The target was the ferric uptake regulation protein from Verrucomicrobiota.

Target sequence: MDQSEQKFDVAITSLKKERYRITEPRKALLRLLIDSEKPLSAEEAHEALGASDYDLVTVYRNLETFESAGIATRIPTESGKSLYELNAEEHHHHHIICRKCHKAERLDHCEIEKLEKLASKLGFTEVTHVLELYGLCDNCR

Starting antibody Fv, numbered sequentially along each chain: VH: QITLKESGPTLVKPTQTLTLTCTFSGFSVSTPFIRASWIRQPPGKALEWLALISWSGLKENNPSLKSRLTVTKDTSKNQVVLTMTNMDPVDTATYYCARNRRYSGFEYWGQGTLVTVSS VL: DIQMTQSPSSLSTSVGDRVTITCRASQGISKYLAWYQQKPGKAPKLLIYEASSLQSGVASRFSGSGSGTDFTFTISSLQPEDVATYFCQQSSSSTRTFGQGTKLEIK

Here is the predicted structure of the unmutated complex.
């Protein structure tokens, strides 16, 4: 079973465990999130699914359902719109996200480790952090 | 039987626009999770990924070529089309279409088509 | 872009020998690396995906290992039909990149 199909099955299982119905709009949106290389807004997801086939309110509702079920993460933005991406099984991930096109690249964790080491030198333990970066990619500047 | 076939011109003059078509057999371009990519290989050199379009219509372009590339999908013809503007002799290469899924390698390739850019 | 550096650039060895090719990424790519075989005049053929998973229909003498930045491709016992150029390719970032290739020949 390829990784995309495996992620789909895991997410479906999570929705069933939380007692959500498995509807075609939810399956379509889930497949889209699994396939996307970047976080998506509700509007971007709606357009990609086919705006004539799915209404935007349903897309918003299903994204909120995915967040509540723990299968998607909501990423707030400076504009006030939220982006959504499928949860990773790994430890937390940090991104640099384009403000215009939402292209996302993962950040190398070694710089975060340096900051955590500095906090330890200052006498702090059990350090945690929250980090997402925003900017403009070379296609959008 | 899954096959991909590239078609289009084999000779293009500098500054012209190249249009290549990839025709898919044995599966639909709308099959969930399937991605179609364009990849080129200059003679004797490394492969270079150009662009992709997914079953859902999501697109990605190589940023080094971003303004020159357009990729589109025609589900009724089961085809993916690459358009590349302002061709230059350095763009001479064999152009392949290929199929993958997000986390996999390119499991199916067309035979490739050599495109020569010269006066 | 993530740079993929292969070593060696060419290799000449004997039938039955163990062949090892390495690929280094300029930054971490987890396990998102594939290996291809390409014969002259032909399209590449996928051998290994996700660093170590053997593609369906590929002989078991081919294997891959590694994660992060350092990856290894191995042919356990070289066969005459394995003469080809071998490439690695990463799919961790949105821009896919390939190694420059390793040309494998038989003495």
């Amino acid at each position: 079973m390829d990784q995309s199909e495996q992620k789909f099955d895991v997410a479906i299982t999570s929705l069933k465990k939380e007692r959500y119905r498995i509807t075609e709009p939810r399956k379509a949106l889930l497949r889209l999130l699994i396939d996307s290389e970047k976080p998506l807004s509700a509007e971007e997801a709606h357009e990609a699914l086919g705006a004539s086939d799915y209404d935007l309110v349903t897309v918003y509702r299903n994204l909120e359902t995915f967040e509540s079920a723990g299968i998607a993460t909501r990423i707030p933005t400076e504009s006030g719109k939220s982006l959504y991406e499928l949860n990773a099984e790994e430890h937390h991930h940090h991104h640099i996200i384009c403000r215009k096109c939402h292209k996302a690249e993962r950040l190398d964790h070694c710089e975060i480790e340096k900051l955590e080491k500095l906090a330890s030198k200052l006498g702090f333990t059990e350090v945690t952090h929250v980090l997402e970066l925003y900017g403009l990619c070379d296609n959008c500047r | 039987q899954i096959t991909l076939k590239e078609s289009g011109p084999t000779l293009v003059k500098p500054t012209q626009t190249l249009t290549l078509t990839c025709t898919f057999s044995g599966f639909s371009v709308s099959t969930p999770f399937i991605r179609a990519s364009w990849i080129r290989q200059p003679p004797g050199k490394a492969l270079e990924w150009l662009a992709l379009i997914s079953w859902s219509g999501l697109k990605e372009n190589n940023p080094s070529l971003k303004s020159r590339l357009t990729v589109t999908k025609d589900t009724s013809k089961n085809q993916v089309v690459l358009t590349m503007t302002n061709m230059d002799p350095v763009d001479t290469a064999t152009y392949y279409c290929a199929r993958n899924r997000r986390y996999s390698g390119f499991e199916y390739w067309g035979q490739g088509t050599l495109v020569t850019v010269s006066s | 872009d993530i740079q993929m550096t292969q070593s060696p650039s060419s290799l000449s060895t004997s039938v039955g020998d163990r062949v090892t090719i390495t690929c280094r990424a300029s930054q971490g790519i987890s396990k998102y690396l594939a290996w291809y075989q390409q014969k002259p005049g032909k399209a590449p053929k996928l051998l290994i995906y996700e660093a170590s998973s053997l593609q369906s229909g590929v002989a078991s003498r081919f294997s891959g290992s590694g994660s992060g930045t350092d990856f290894t491709f191995t042919i356990s016992s070289l066969q005459p039909e394995d003469v080809a150029t071998y490439f690695c390719q990463q799919s961790s970032s949105s821009t896919r990149t390939f190694g420059q290739g390793t040309k494998l020949e038989i003495k």

All complexes were modelled, and the binding outcomes drawn from them are predictions rather than measurements.

The first mutant carried heavy-chain R35Y in CDR-H1. The original arginine formed salt bridges with target D35 and E37, lay against E37 and hydrogen-bonded to the backbone of D35. Assessment of the mutation suggested far poorer binding than that of the starting design. The mutant could not be placed reliably on the target, but a neutral aromatic ring was presumably a poor substitute for a cation beside these carboxylates. The starting design remained the running best.

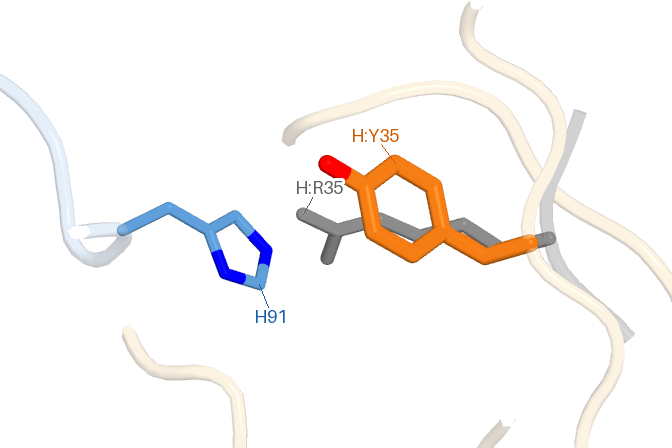
Heavy-chain R35Y is shown with target H91, the old binder laid onto the new pose, with the old side chain gray, the new one orange and the target blue. In every panel, a dashed line is a polar contact in that particular model; some don't hold up in repeat predictions, and the text doesn't count them.

The second mutant combined heavy-chain R102S in CDR-H3 with light-chain S93D in CDR-L3. The arginine had hydrogen-bonded to the backbone of target I34 and S36, where a helix gives way to a loop, while the serine only grazed target E37 and E105. Through these mutations, predicted affinity fell steeply, and neither was retained. No dependable binding geometry emerged. Heavy-chain S102 may have been too short to reach the target backbone, although the effects of the two mutations could not be separated.

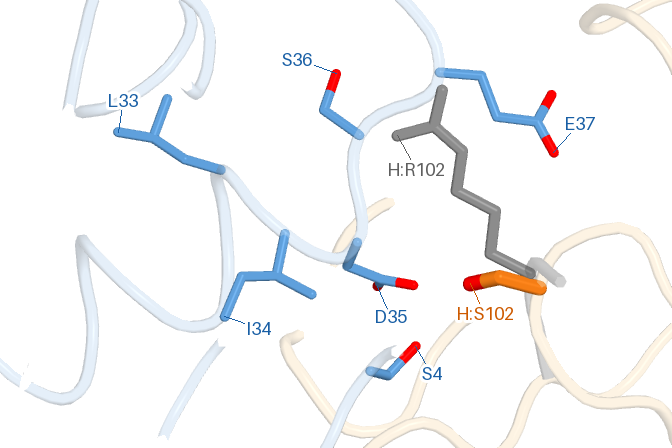
Heavy-chain R102S is shown with target S4 and the stretch from L33 to E37.

The third mutant introduced heavy-chain S56A, Y103R and E107D. In CDR-H2, S56 had lightly touched target L32, D35 and A48; in CDR-H3, Y103 had rested against target Q3 and K7, and E107 had no persistent target contact. In short, worse binding was predicted, and the set was discarded. The modelled arrangement was too uncertain to trace the loss to any one mutation.

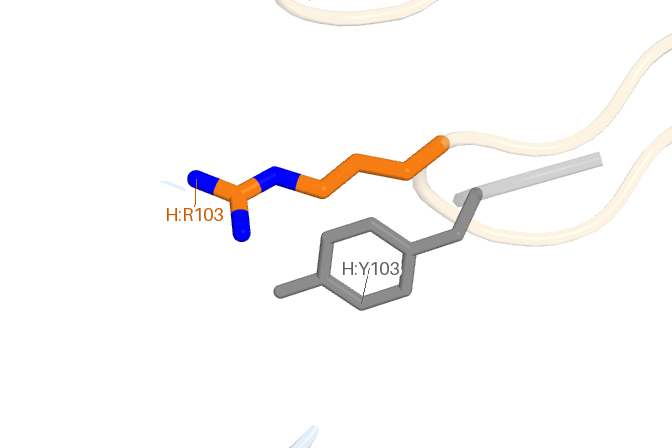
Heavy-chain Y103R is shown with the old binder laid onto the new pose and no target residue near enough to draw.

Heavy-chain S56R and Y103H were next combined with light-chain S93Y. Both serines had made only marginal contacts, whereas the tyrosine lay on target Q3 and K7. With these mutations applied, binding was expected to go down sharply, so the starting design stood. The new contacts could not be established. Large side chains in place of the serines might have crowded the interface, but replacing the tyrosine could also have contributed.

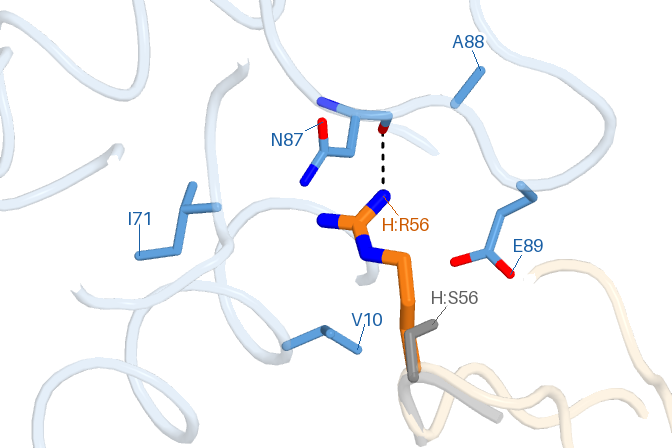
Heavy-chain S56R is shown with target V10, I71, N87, A88 and E89, the old binder laid onto the new pose.

The fifth mutant carried light-chain S94T alone, at a CDR-L3 serine that brushed target E37, K103 and E105. Modelling suggested essentially unchanged binding. The threonine hydrogen-bonded to target E37 through both its backbone and its side chain, yet these contacts brought no evident advantage, perhaps because they merely replaced bonds to water. The mutation was not carried into the next mutant.

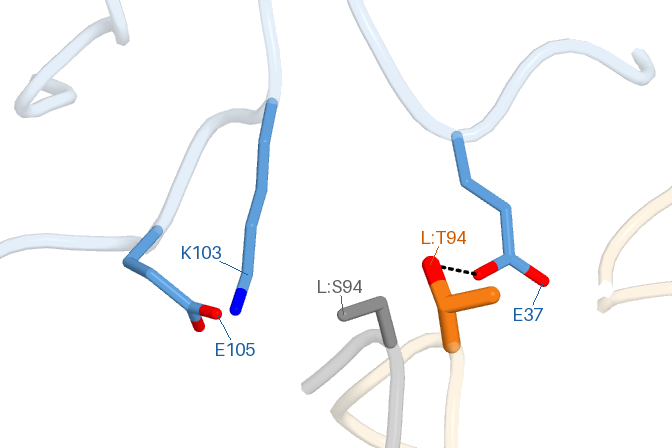
Light-chain S94T is shown with target E37, K103 and E105.

The sixth mutant joined heavy-chain W55Y and S56N in CDR-H2 to light-chain K31N in CDR-L1. The tryptophan had packed against target R31, the serine had skimmed target L32, D35 and A48, and the lysine had just reached target Q3. So modified, the binder lost much of its predicted affinity, and the running best was unchanged. No credible pose was obtained. Altering adjacent CDR-H2 residues may have disturbed the fit against the target helix, though no mutation was isolated.

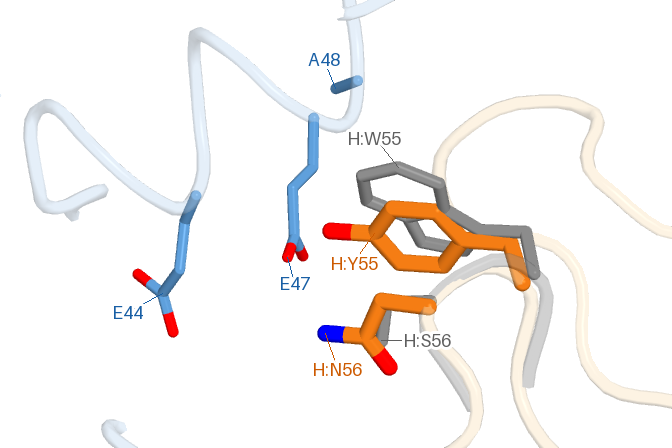
Heavy-chain W55Y and S56N are shown with target E44, E47 and A48, the old binder laid onto the new pose.

Heavy-chain R102I was then tested with light-chain K31L and E50D. The arginine had bonded to the backbone of target I34 and S36, while target Q3 had received a glancing contact from the lysine and a hydrogen bond from the CDR-L2 glutamate. The prediction, in brief, was far worse binding, and the mutations were dropped. The pose was unresolved, but an isoleucine side chain cannot donate hydrogen bonds, which plausibly accounted for part of the loss.

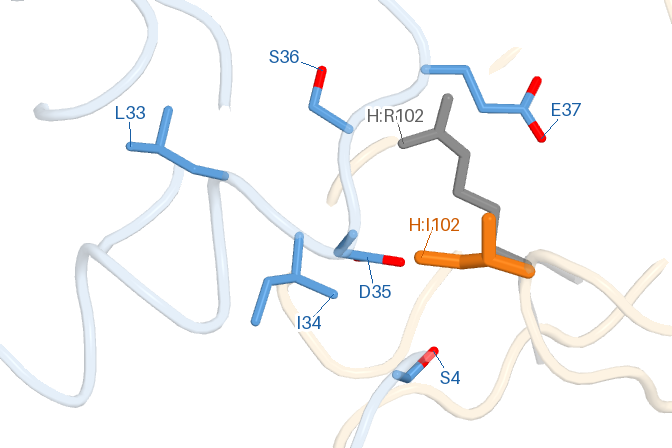
Heavy-chain R102I is shown with target S4 and residues L33 to E37.

The eighth mutant paired heavy-chain W55H with Y103R, replacing the aromatic residues that had lain against target R31 and against target Q3 and K7, respectively. On applying this pair, binding was predicted to go up, and the mutant became the running best. The binder shifted on the target. Heavy-chain H55 packed against target R31 and D35, heavy-chain S56 now met target L32 and hydrogen-bonded to D35, and heavy-chain L58 also reached D35. In exchange, heavy-chain R101 lost its salt bridge to target E5, heavy-chain R102 lost its bond to the target I34 backbone, and heavy-chain R103 approached the like charge of target R106. Closer seating of CDR-H2 around target D35 probably outweighed these costs, although neither mutation could be credited alone.

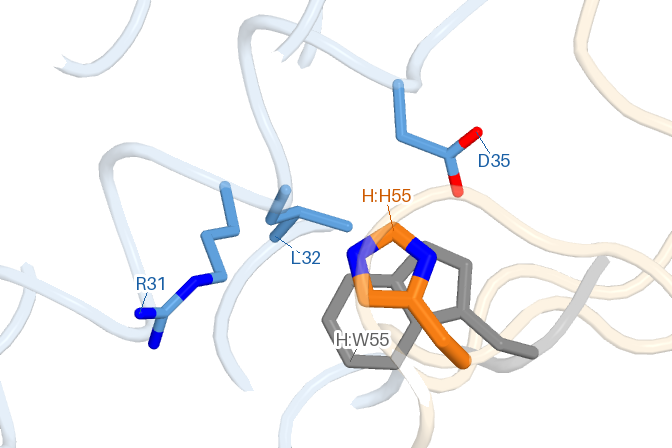
Heavy-chain W55H is shown with target R31, L32 and D35.

On this background, heavy-chain R35S replaced the arginine that still formed salt bridges with target D35 and E37 and bonded to the D35 backbone. Evaluation suggested far poorer predicted binding, and the arginine was kept. The mutant had no well-defined pose. Since a large and a small neutral residue had now fared alike, the position appeared to need the charge and reach of arginine.

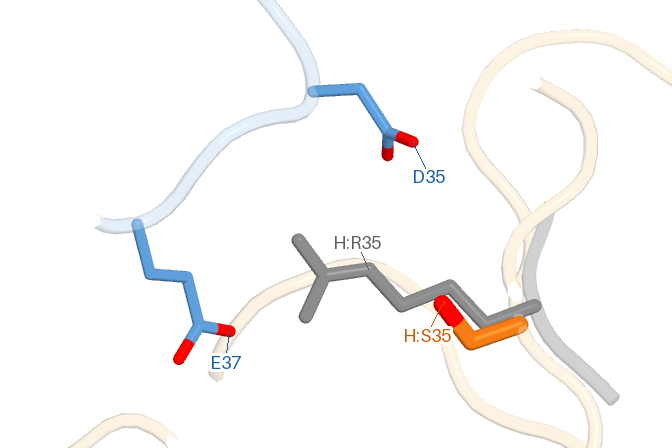
Heavy-chain R35S is shown with target D35 and E37.

The tenth mutant combined the heavy-chain reversion H55W with heavy-chain E107D. The histidine had lain against target R31 and D35, and the glutamate had no lasting target contact. Through this pair, computed affinity fell greatly, and the running best was retained. No trustworthy arrangement was found. The result was consistent with histidine suiting the shifted pose better than the bulkier tryptophan, but E107D, also present in the third mutant, could not be excluded as a cause.

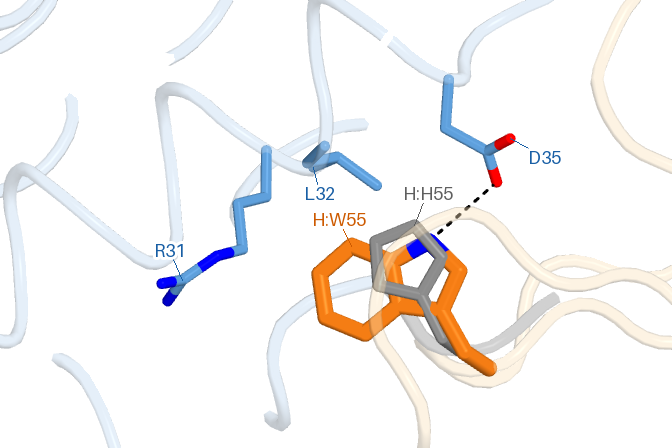
Heavy-chain H55W is shown with target R31, L32 and D35.

Heavy-chain G57I altered a CDR-H2 glycine that made only faint contact with target A48. Put briefly, much worse binding was expected, and the glycine stayed. With no reliable pose, contacts offered no explanation. A branched side chain may have lacked room, or the loop may have required a backbone conformation that glycine adopts most easily.

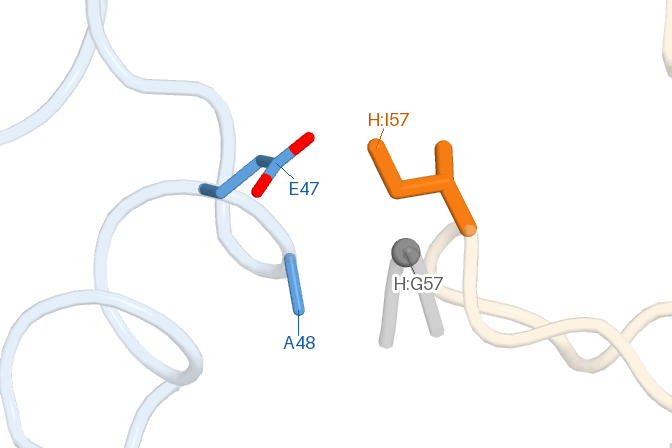
Heavy-chain G57I is shown with target E47 and A48.

The twelfth mutant comprised heavy-chain N100S in CDR-H3 and light-chain S93D and S94T in CDR-L3. Of the original residues, only light-chain S94 touched the target steadily, resting against E37. Once these mutations were applied, predicted binding went up, and all three entered the running best. Light-chain T94 hydrogen-bonded through its backbone to target E37, light-chain D93 grazed the same residue, and heavy-chain S100 made no steady contact. The contacts did not fully explain the gain. Because S94T had been neutral in the starting design, the benefit may have depended on its companions or on the shifted pose.

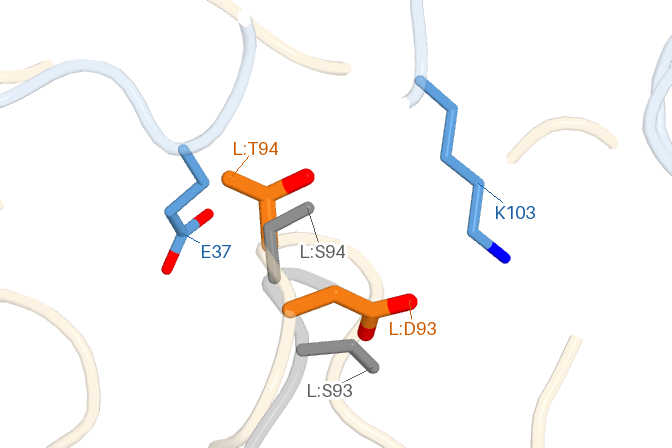
Light-chain S94T and S93D are shown with target E37 and K103.

Light-chain S92G then removed a CDR-L3 side chain that had only brushed target E37. The calculation suggested far better binding, and this mutant became the running best. The glycine itself had no persistent target contact, but heavy-chain R102 gained hydrogen bonds to the backbone of target I34 and S36, and the backbone of heavy-chain R103 bonded to target E37. Heavy-chain H55 ceased to pack against target R31. The effect therefore seemed indirect: extra room or flexibility in CDR-L3 may have let CDR-H3 settle onto the target loop.

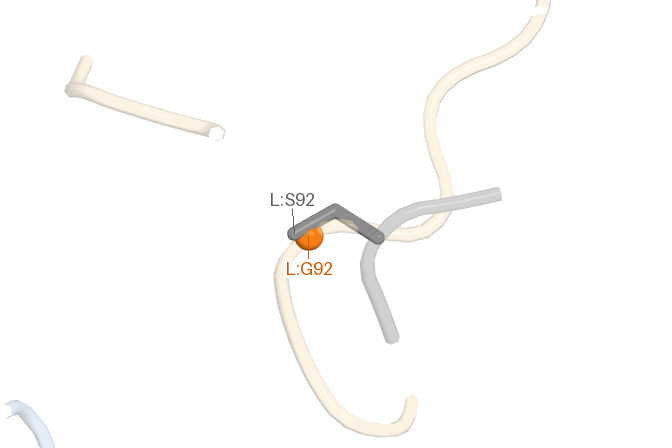
Light-chain S92G is shown with no target residue near enough to draw.

Heavy-chain S56L replaced the serine that by then packed against target L32 and D35 and hydrogen-bonded to D35. With this modification, predicted affinity fell markedly, and the serine was kept. The leucine lay against target A28, R31 and L32 but could not supply the hydrogen bond. Heavy-chain L58 exchanged its contact with target D35 for one with A48, and light-chain E50 lost a bond to the backbone of target M1. The new nonpolar contacts apparently did not compensate for disengaging CDR-H2 from the aspartate.

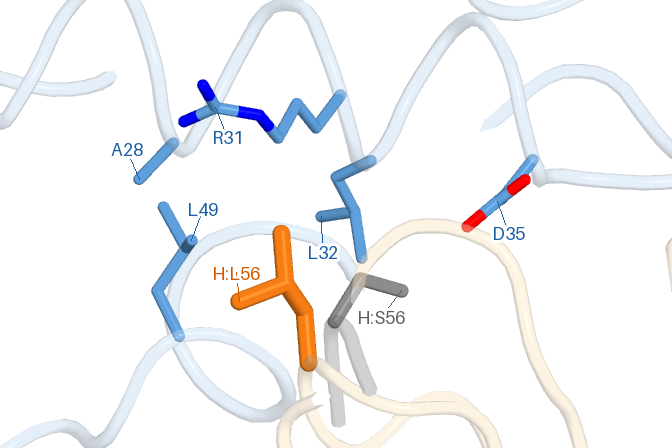
Heavy-chain S56L is shown with target A28, R31, L32, D35 and L49.

The fifteenth mutant carried heavy-chain L58I and R102N. The leucine had contacted target L32, D35, S36 and L40. The arginine, despite lying near the like charge of target K7, had bonded to the backbone of target I34 and S36 and packed against D35 and E37. In summary, far worse binding was predicted, and both mutations were set aside. The isoleucine retained only target L32 and S36, and the asparagine bonded instead to target D2 and S4. Also lost were the packing of heavy-chain R101 on target D2 and the bonds from heavy-chain R103 to target E37 and from light-chain E50 to target M1. Either mutation could have loosened the hold on the end of the helix.

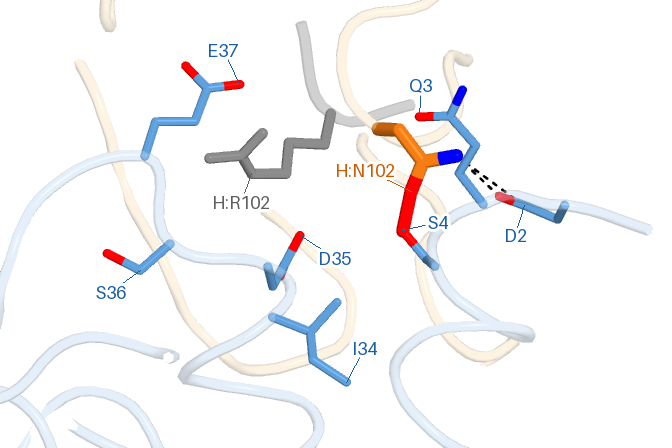
Heavy-chain R102N is shown with target D2 to S4 and I34 to E37.

The sixteenth mutant combined heavy-chain F33I, E60D and R102H. In CDR-H1, F33 had packed against target S4, E5, R31 and I34; in CDR-H2, E60 had scarcely reached target K38; and R102 had engaged target I34 to E37. With this set applied, binding was expected to go down substantially, and the running best stood. The isoleucine touched only target D2, the histidine only target E37, and the aspartate nothing consistently. Heavy-chain R101 lost its packing and salt bridge with target D2, heavy-chain R103 lost its backbone bond to target E37, and light-chain D93 neared the like charge of target E105. Removing the phenyl ring and the long cation probably both mattered, but their shares were unknown.

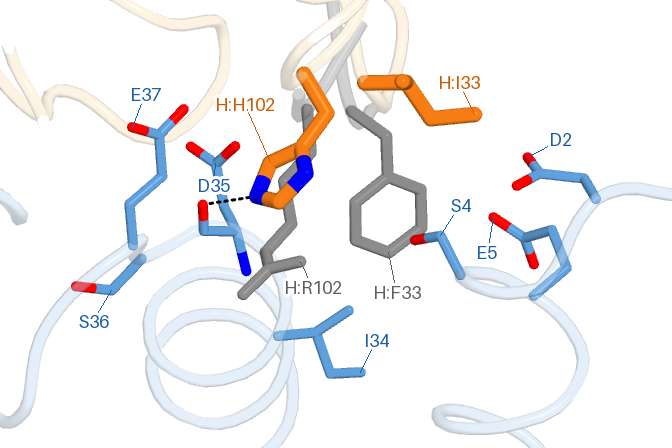
Heavy-chain R102H and F33I are shown with target D2, S4, E5 and I34 to E37.

The best design overall was thus the thirteenth mutant, which carried heavy-chain W55H, N100S and Y103R and light-chain S92G, S93D and S94T. Its interface was modelled with confidence, and it was predicted to bind far better than the starting design.

Final sequence: VH: QITLKESGPTLVKPTQTLTLTCTFSGFSVSTPFIRASWIRQPPGKALEWLALISHSGLKENNPSLKSRLTVTKDTSKNQVVLTMTNMDPVDTATYYCARSRRRSGFEYWGQGTLVTVSS VL: DIQMTQSPSSLSTSVGDRVTITCRASQGISKYLAWYQQKPGKAPKLLIYEASSLQSGVASRFSGSGSGTDFTFTISSLQPEDVATYFCQQSGDTTRTFGQGTKLEIK

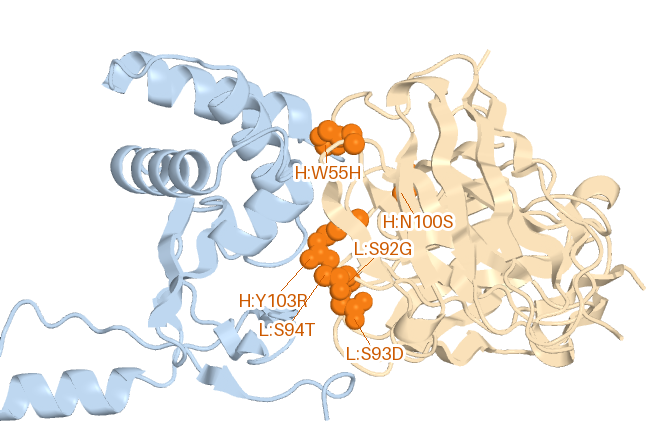
The final complex is shown with the target pale blue, the binder pale orange and the side chains that differ from the start as orange spheres.

Taken together, the predictions favored a binder that surrounded target I34 to E37, an acidic helix end and loop, with cations and hydrogen-bond donors. Heavy-chain R35 paired with target D35 and E37, heavy-chain R102 reached the target backbone, and heavy-chain R103 joined light-chain T94 and R96 around target E37. Compact polar residues, heavy-chain S54, H55 and S56, suited target D35. Hydrophobic packing came from heavy-chain F33 and L58, while heavy-chain R101 complemented target D2 and E5. Glycine was preferred at light-chain position 92 and heavy-chain position 57, apparently for room or loop conformation. The predictions disfavored neutral replacements for heavy-chain R35 and bulky side chains at heavy-chain positions 56 and 57, as well as every mutant that replaced heavy-chain R102, although that residue was never changed alone.